# Fitting a nanobody to XisI

An aspartate sits on a loop of the bacterial XisI protein, offering a partner both its negative charge and its backbone. Beside it lies a leucine, and nearby helices add a tyrosine and several charged side chains. Our binder for this site is a nanobody. All structures and binding outcomes here are computed, not measured.

Target sequence: MDSTNNQLNQYRAIIEQTLTDIANYIPQDNEAPHKTLFDRNADSYGVIEVGWDDYHRVHQFIIHVELINGKVWVQADNTDLNVTRELERAGIPKSAIVLGFHSPSVRPFTEYAIA

Starting nanobody: QVQLVESGGGLVQAGGTLKLSCAASGSKREFYEMAWYRQAPGKQRELVASIIFTGKIEYADSVKGRFTISKDNAENTLYLRMNSLKPEDTAVYYCKATLVRRGEDYDYWGQGTQVTVSS

Predicted starting complex, target first:
């Protein structure tokens, strides 16, 4: 339906802008900068750290967010910020956010959606 | 240690203009948020205007269209330009800056600058 598709596109835009703003804000190592990876077809959105720490390979997601069944899943947040709070501040309601980094048994004790 | 020093307050007649400044020092990281608050006698401190790290600005309804917040990143200074001042704008104006670490807010406040608007 048109209103549902508009909401999903709004969520996608919020996720992309929020992750971009965070990637630009958080401190970066010159040797391992932060990059965004956005896939609207899979509805998978990330900020990845890519580079080297001396001779050690650095290659990992520091933020990972997915859009699953109309809900925004925060799968990983390895930042000093609170990605969930930034998504809420940008207009995604708590009822549309799932804390994917919590096990299903923990989620009912949060203010967010269970699934 | 973060320090915030406000200036630019004073006495002004209704309809007048003032520009407040808040010089920030003591942080190596960009502030998550900087804001102006005000407190009139007998009232609670209230938000006047804020700007966050994304560049998003918010104003209290009572000042929209009259006040302008801006930030000079090169001088690490927050400004509030106040036009069309009213006696109701009389208050102590406080600068607030916020850092976020591990998801927690750390707020810093200036000592405030008095703004008095006479009728």

Numbering runs sequentially along each chain, without an antibody scheme. The aspartate is target D80 and the leucine is L81. At the outset, the binder's CDR1 reaches target D80, Y25, L81, E86 and R89; CDR2 covers a patch around target I22; and CDR3 runs along the D80 loop. Each step makes substitutions in the template, meaning the best design so far, and is judged against it.

## The D80 loop and the Y25 edge

Problem: Is the predicted effect of R29K on affinity positive, negative, or null?

Solution: Negative. Binder R29, in CDR1, forms a salt bridge with target D80, whereas the lysine variant cannot be placed reliably. Lysine keeps the charge but is shorter and offers fewer hydrogen bonds, which may matter in this setting. The template stays.

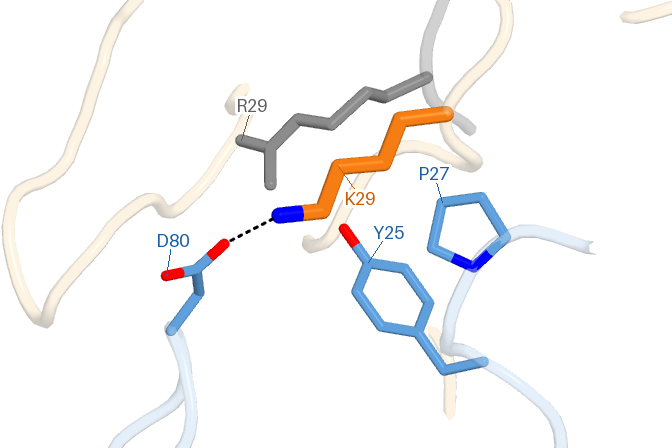
R29K near target Y25, P27 and D80, with the old side chain gray, the new one orange and target residues blue. Each close-up shows one of several predicted models, with close polar atoms joined by dashes; the text counts only contacts that most of the models share.

Problem: Is the nanobody predicted to be a worse binder after E30P/G103K?

Solution: No, it should bind better. In CDR1, P30 keeps the backbone hydrogen bond and packing that E30 has with target Y25. In CDR3, K103 keeps glycine's backbone bond to target D80, and adds a salt bridge to D77 and hydrogen bonds to the backbone of T79 and L81. Binder R102 loses its backbone-to-backbone bond with D80. The lysine looks the likelier contributor, but this step cannot separate the two substitutions. Both enter the template.

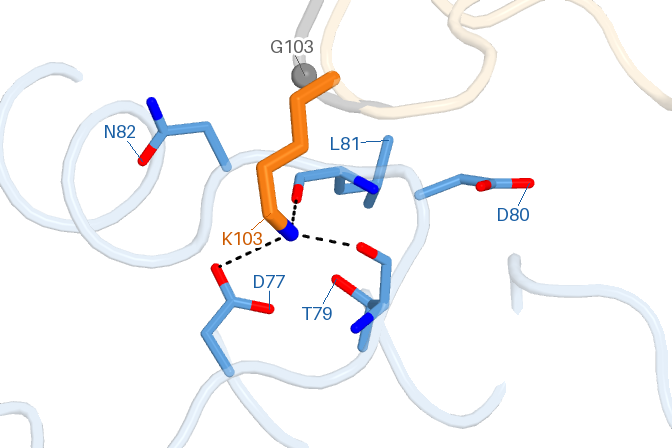
G103K among target D77, T79, D80 and L81.

Problem: If we introduce R102E, should we expect the binder to improve?

Solution: No, expect no meaningful change. Arginine and glutamate at this CDR3 position both hydrogen-bond to target D80 through their backbone, which may explain why reversing the charge matters so little. We keep R102.

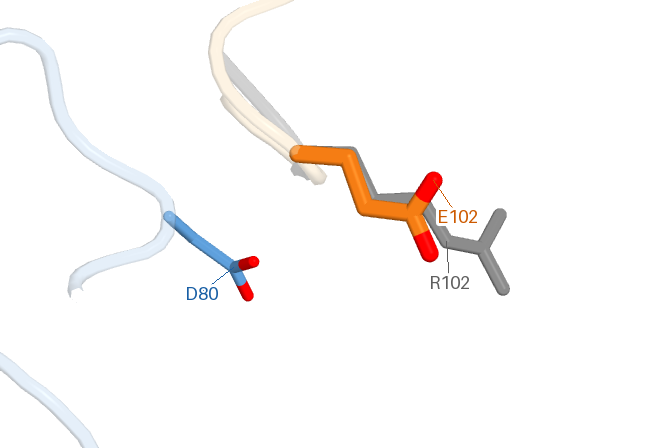
R102E beside target D80.

Problem: Is modelled binding preserved, improved, or reduced following F31I?

Solution: Improved. Both side chains at this CDR1 position only graze target Y25, but neighboring binder P30 now also rests against target P27. Perhaps the smaller, branched residue lets the loop settle differently. I31 joins the template.

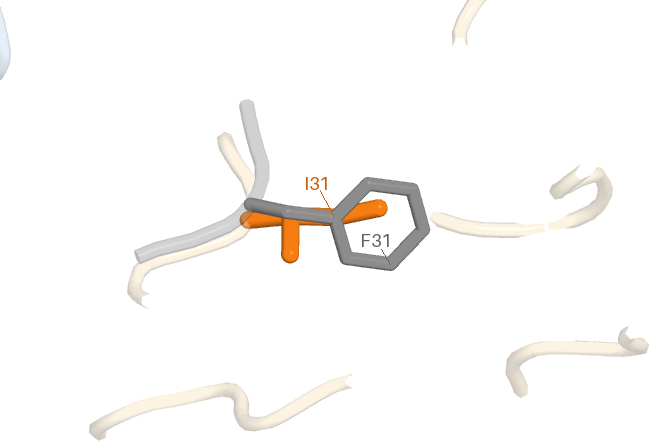
F31I, with no target residue close enough to be drawn.

## The I22 patch and the loops around it

Problem: Should the P30V/F53Y/R102Y/K103E variant be expected to bind worse than the template?

Solution: Yes, far worse, with no dependable bound arrangement. In the template, binder F53 in CDR2 lies against target D21, I22, Y25, L81 and E86, where an added hydroxyl may not fit. K103E puts a negative charge where lysine pairs with target D77, and the other substitutions alter the contacts with Y25, P27 and D80. No single culprit is established, and we carry none forward.

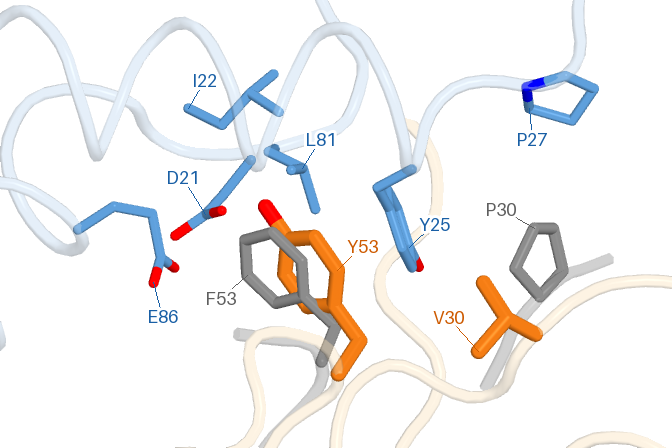
F53Y and P30V, laid onto the earlier design's pose, near target I22, Y25, P27 and L81.

Problem: Is the computed effect of R29I/I52L/F53L/K56Y positive, negative, or null?

Solution: Strongly negative; the model finds no convincing complex. Isoleucine cannot replace binder R29's salt bridge to target D80, and leucine offers less surface than F53. Also in CDR2, I52 only brushes target E86 and R89, while K56 hydrogen-bonds to R89's backbone. Several losses may add up. The template stands.

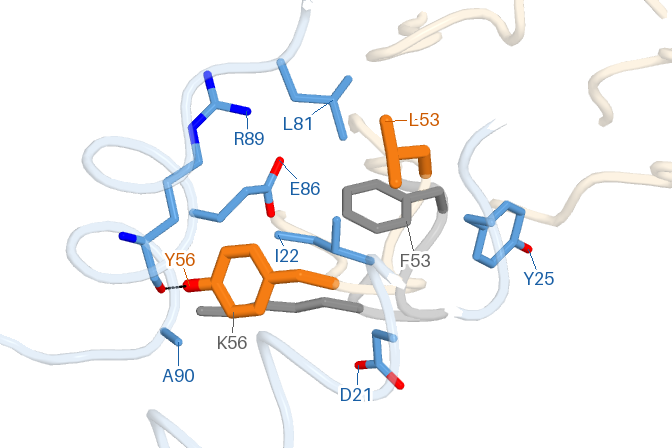
F53L and K56Y near target I22, Y25, E86 and R89.

Problem: Is the nanobody predicted to be a worse binder after R29K/R102E?

Solution: Yes, much worse, and its position on the target becomes uncertain. Both original arginines contact target D80, R29 by a salt bridge and R102 through its backbone. The new residues could in principle do the same, so the contacts do not explain a drop this large. Neither is kept.

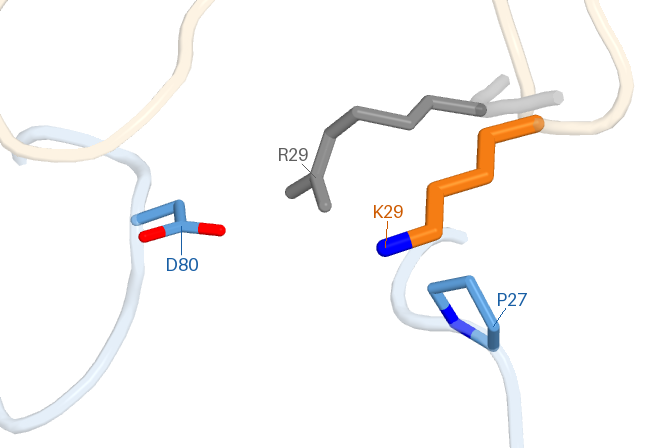
R29K, laid onto the earlier design's pose, near target P27 and D80.

Problem: If we introduce R29K alone, now that the template has P30, I31 and K103, should we expect improvement?

Solution: No, expect no meaningful change. The salt bridge to target D80 disappears and K29 finds no lasting partner. This substitution hurts the starting design, so the strengthened interface may depend less on that bridge. R29 remains.

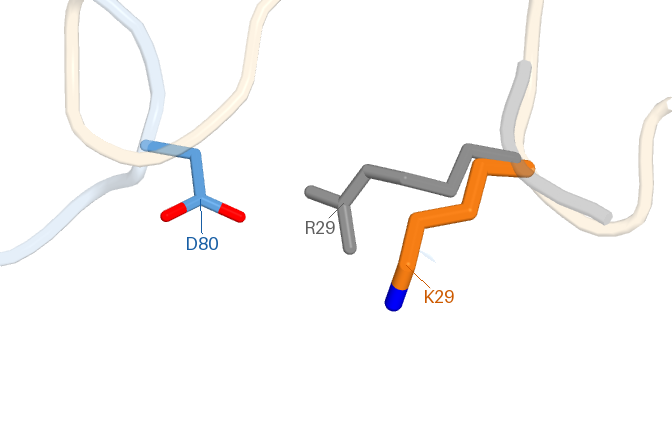
R29K beside target D80.

Problem: Is predicted binding preserved, improved, or reduced following I52K/F53Y/R101H/R102S?

Solution: Greatly reduced, with no trustworthy placement. I52K puts a positive charge near target R89, and F53Y again adds a hydroxyl at the I22 patch. In CDR3, binder R101 scarcely reaches target D80 and R102 uses its backbone. The CDR2 substitutions are therefore plausible, though unproven, causes. The template is unchanged.

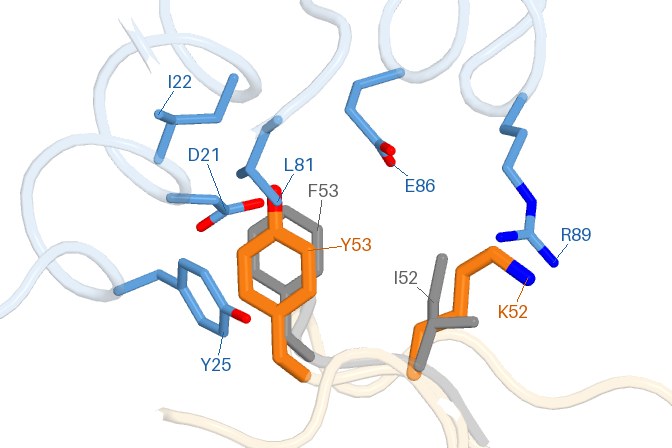
F53Y and I52K, laid onto the earlier design's pose, near target I22, Y25, E86 and R89.

## Around L81, E86 and R89

Problem: Should the Y32F/V100G variant be expected to bind worse than the template?

Solution: Yes, far worse, and no clear binding mode emerges. Binder Y32, in CDR1, nestles against target L81, R85, E86 and R89, hydrogen-bonding to the last two. Phenylalanine lacks its hydroxyl, while glycine removes the CDR3 valine side chain that meets L81. Either loss could matter, and we discard both substitutions.

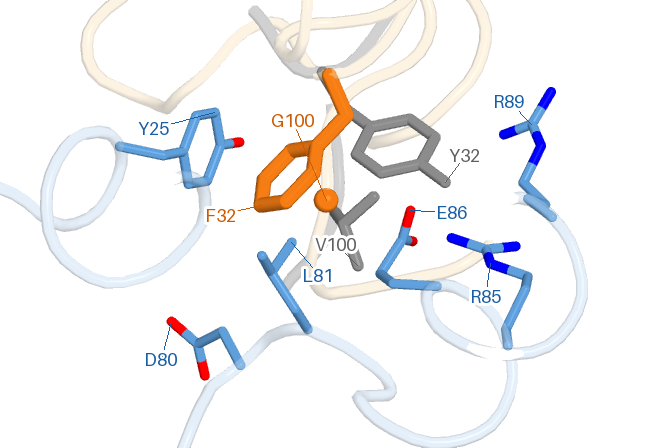
Y32F and V100G, laid onto the earlier design's pose, near target L81, R85, E86 and R89.

Problem: Is the predicted effect of Y32N/R102Y on affinity positive, negative, or null?

Solution: Strongly negative, leaving the complex unresolved. Asparagine can hydrogen-bond, but probably cannot both cover target L81 and reach E86 and R89. Binder position 102 has tolerated a different side chain, so suspicion falls on Y32N, although it is not isolated. We keep the template.

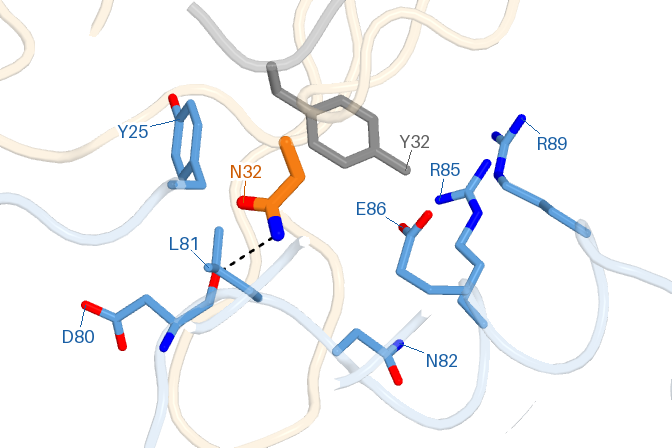
Y32N near target L81, R85, E86 and R89.

Problem: Is the nanobody predicted to be a worse binder after R29K/I52S/R101I/R102E?

Solution: No, it should bind better. Binder K29 forms the salt bridge to target D80, E102 keeps the backbone bond to it, and I101, like the arginine before it, hardly contacts it. S52 gives up isoleucine's faint contact with target E86 and R89, and binder K56 loses its bond to R89's backbone. The contacts do not explain the gain. Since R29K/R102E alone fares badly, I52S, R101I or both apparently change how that pair behaves. All four enter the template.

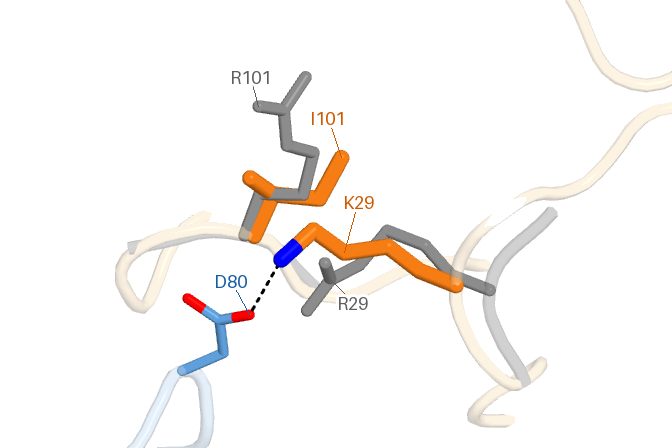
R29K and R101I beside target D80.

Problem: If we introduce I31M/Y32G/I101L/E102T, should we expect the binder to improve?

Solution: No, expect a steep decline, with no credible docking. Binder I31 and I101 are marginal contacts, and E102 meets target D80 through its backbone. Y32G, however, removes both the ring against target L81 and the hydrogen bonds to E86 and R89, making it the leading suspect. Nothing is carried forward.

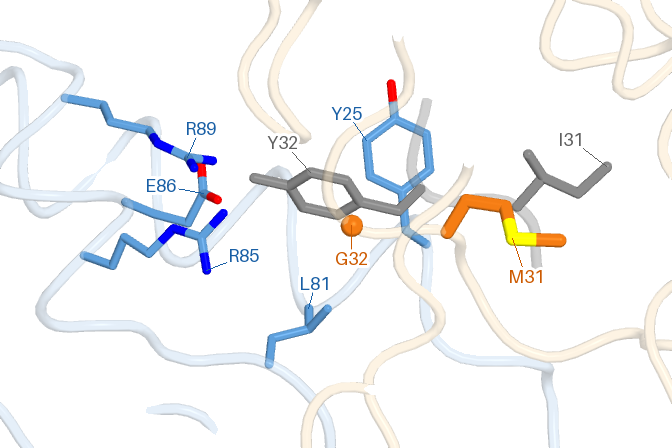
Y32G and I31M near target Y25, L81, E86 and R89.

Problem: Is modelled binding preserved, improved, or reduced following K29S/P30R/V100Q/K103G?

Solution: Sharply reduced, and the binder's placement is in doubt. The variant gives up the lysines that pair with target D80 and D77, replaces the proline lying against Y25 and P27, and brings a polar side chain to the greasy L81. We cannot apportion the blame. The template holds.

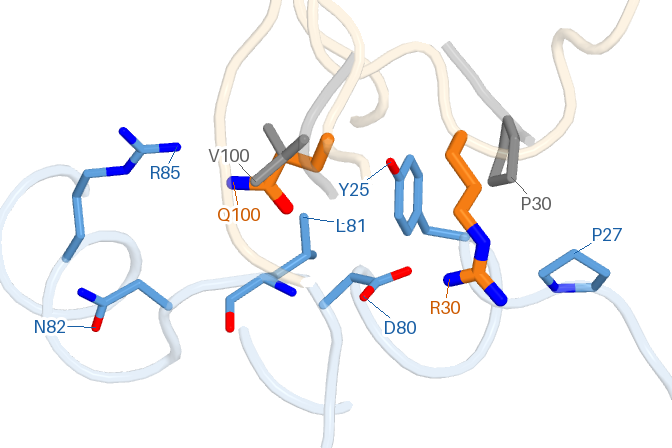
P30R and V100Q, laid onto the earlier design's pose, near target Y25, P27, D80 and L81.

## Binder positions 32 and 103

Problem: Should the Y32W variant be expected to bind worse than the template?

Solution: Yes, far worse; the model cannot seat it with any certainty. Tryptophan is aromatic, but bulkier and without the hydroxyl suited to bonding with target E86 and R89. This lone substitution suggests that a ring beside L81 is not enough. Y32 stays.

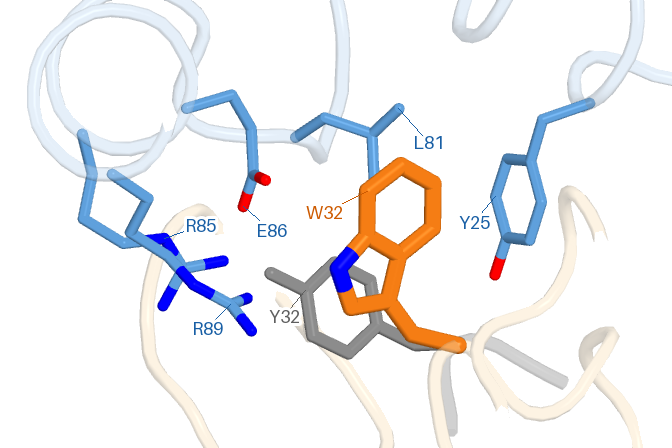
Y32W among target Y25, L81, E86 and R89.

Problem: Is the computed effect of K103G on affinity positive, negative, or null?

Solution: Strongly negative. Glycine retains the backbone bond with target D80, but loses the salt bridge to D77 and the bonds to the backbone of T79 and L81. This reversal isolates the lysine side chain, and supports the inference that it drives the earlier gain from E30P/G103K. K103 stays.

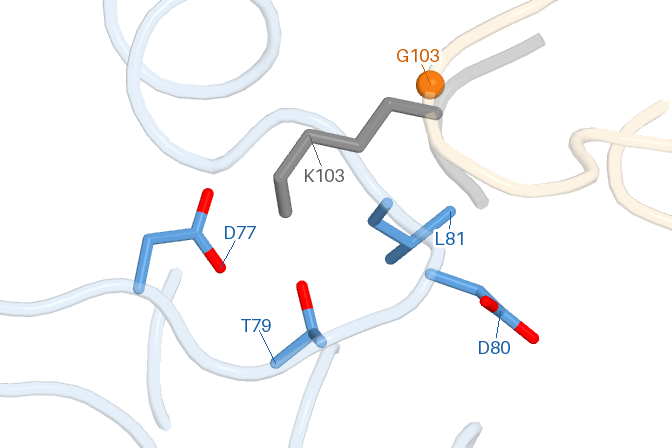
K103G beside target D77, T79, D80 and L81.

Problem: Is the nanobody predicted to be a worse binder after Y32H/K103E?

Solution: Yes, much worse, with no settled complex. Histidine has less reach than tyrosine toward target E86 and R89, and glutamate should be repelled by target D77. Either could suffice, and neither is adopted.

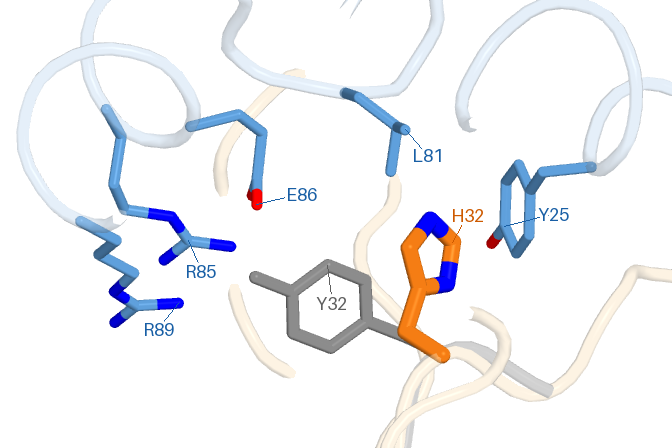
Y32H, laid onto the earlier design's pose, near target L81, E86 and R89.

Problem: If we introduce Y32R, should we expect the binder to improve?

Solution: No, expect a large decline, again without a reliable placement. Arginine might pair with target E86, but it brings a positive charge near R85 and R89 and lacks tyrosine's ring for L81. Y32 is retained.

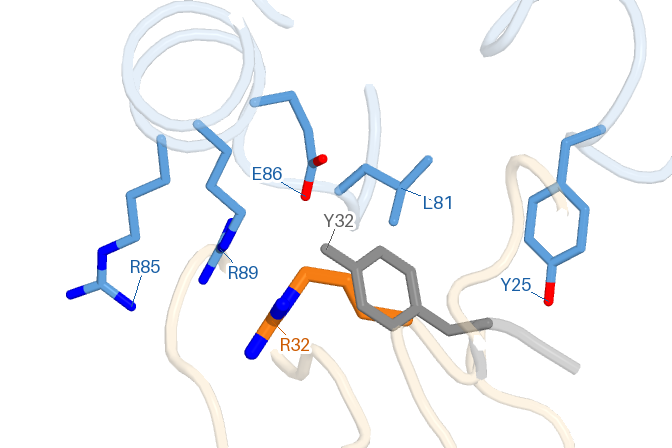
Y32R among target L81, R85, E86 and R89.

## What this target wants

The best design carries R29K/E30P/F31I/I52S/R101I/R102E/G103K. Its modelled interface is confident, and it is predicted to bind far better than the starting nanobody.

Final nanobody: QVQLVESGGGLVQAGGTLKLSCAASGSKKPIYEMAWYRQAPGKQRELVASISFTGKIEYADSVKGRFTISKDNAENTLYLRMNSLKPEDTAVYYCKATLVIEKEDYDYWGQGTQVTVSS

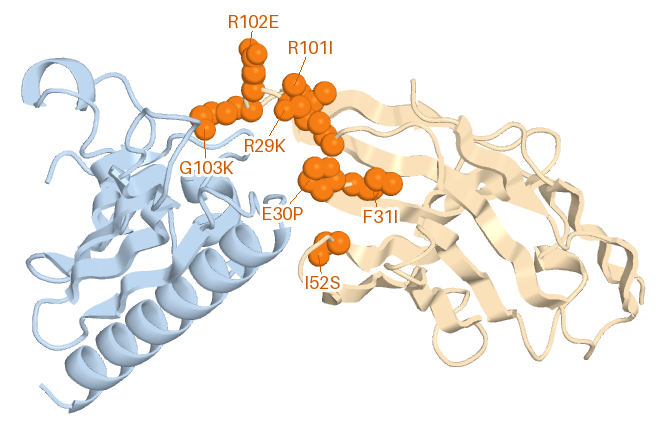
The final complex, with the target pale blue, the binder pale orange and side chains that differ from the start as orange spheres.

The predictions most clearly favor two binder residues. Tyrosine at 32 lays a ring against target L81 while hydrogen-bonding to E86 and R89. Lysine at 103 pairs with target D77 and bonds to the backbone of the adjoining loop.

Around these, the favored design keeps F53 on the I22 patch, V100 against L81, and P30 against Y25 and P27, though these positions change only in combinations. Isoleucine is preferred to phenylalanine at 31. Binder T54 against target D21 and the salt bridge from binder D105 to target R85 persist untested.

At target D80, the favored design places a positive side chain from position 29, where the choice of arginine or lysine depends on context. Position 102 contributes its backbone and can carry either charge.

The predictions argue against replacing Y32, even with another aromatic residue, and against removing or reversing the charge at 103. They also advise against assuming that substitutions add up, since the same pair can accompany a loss in one setting and a gain in another.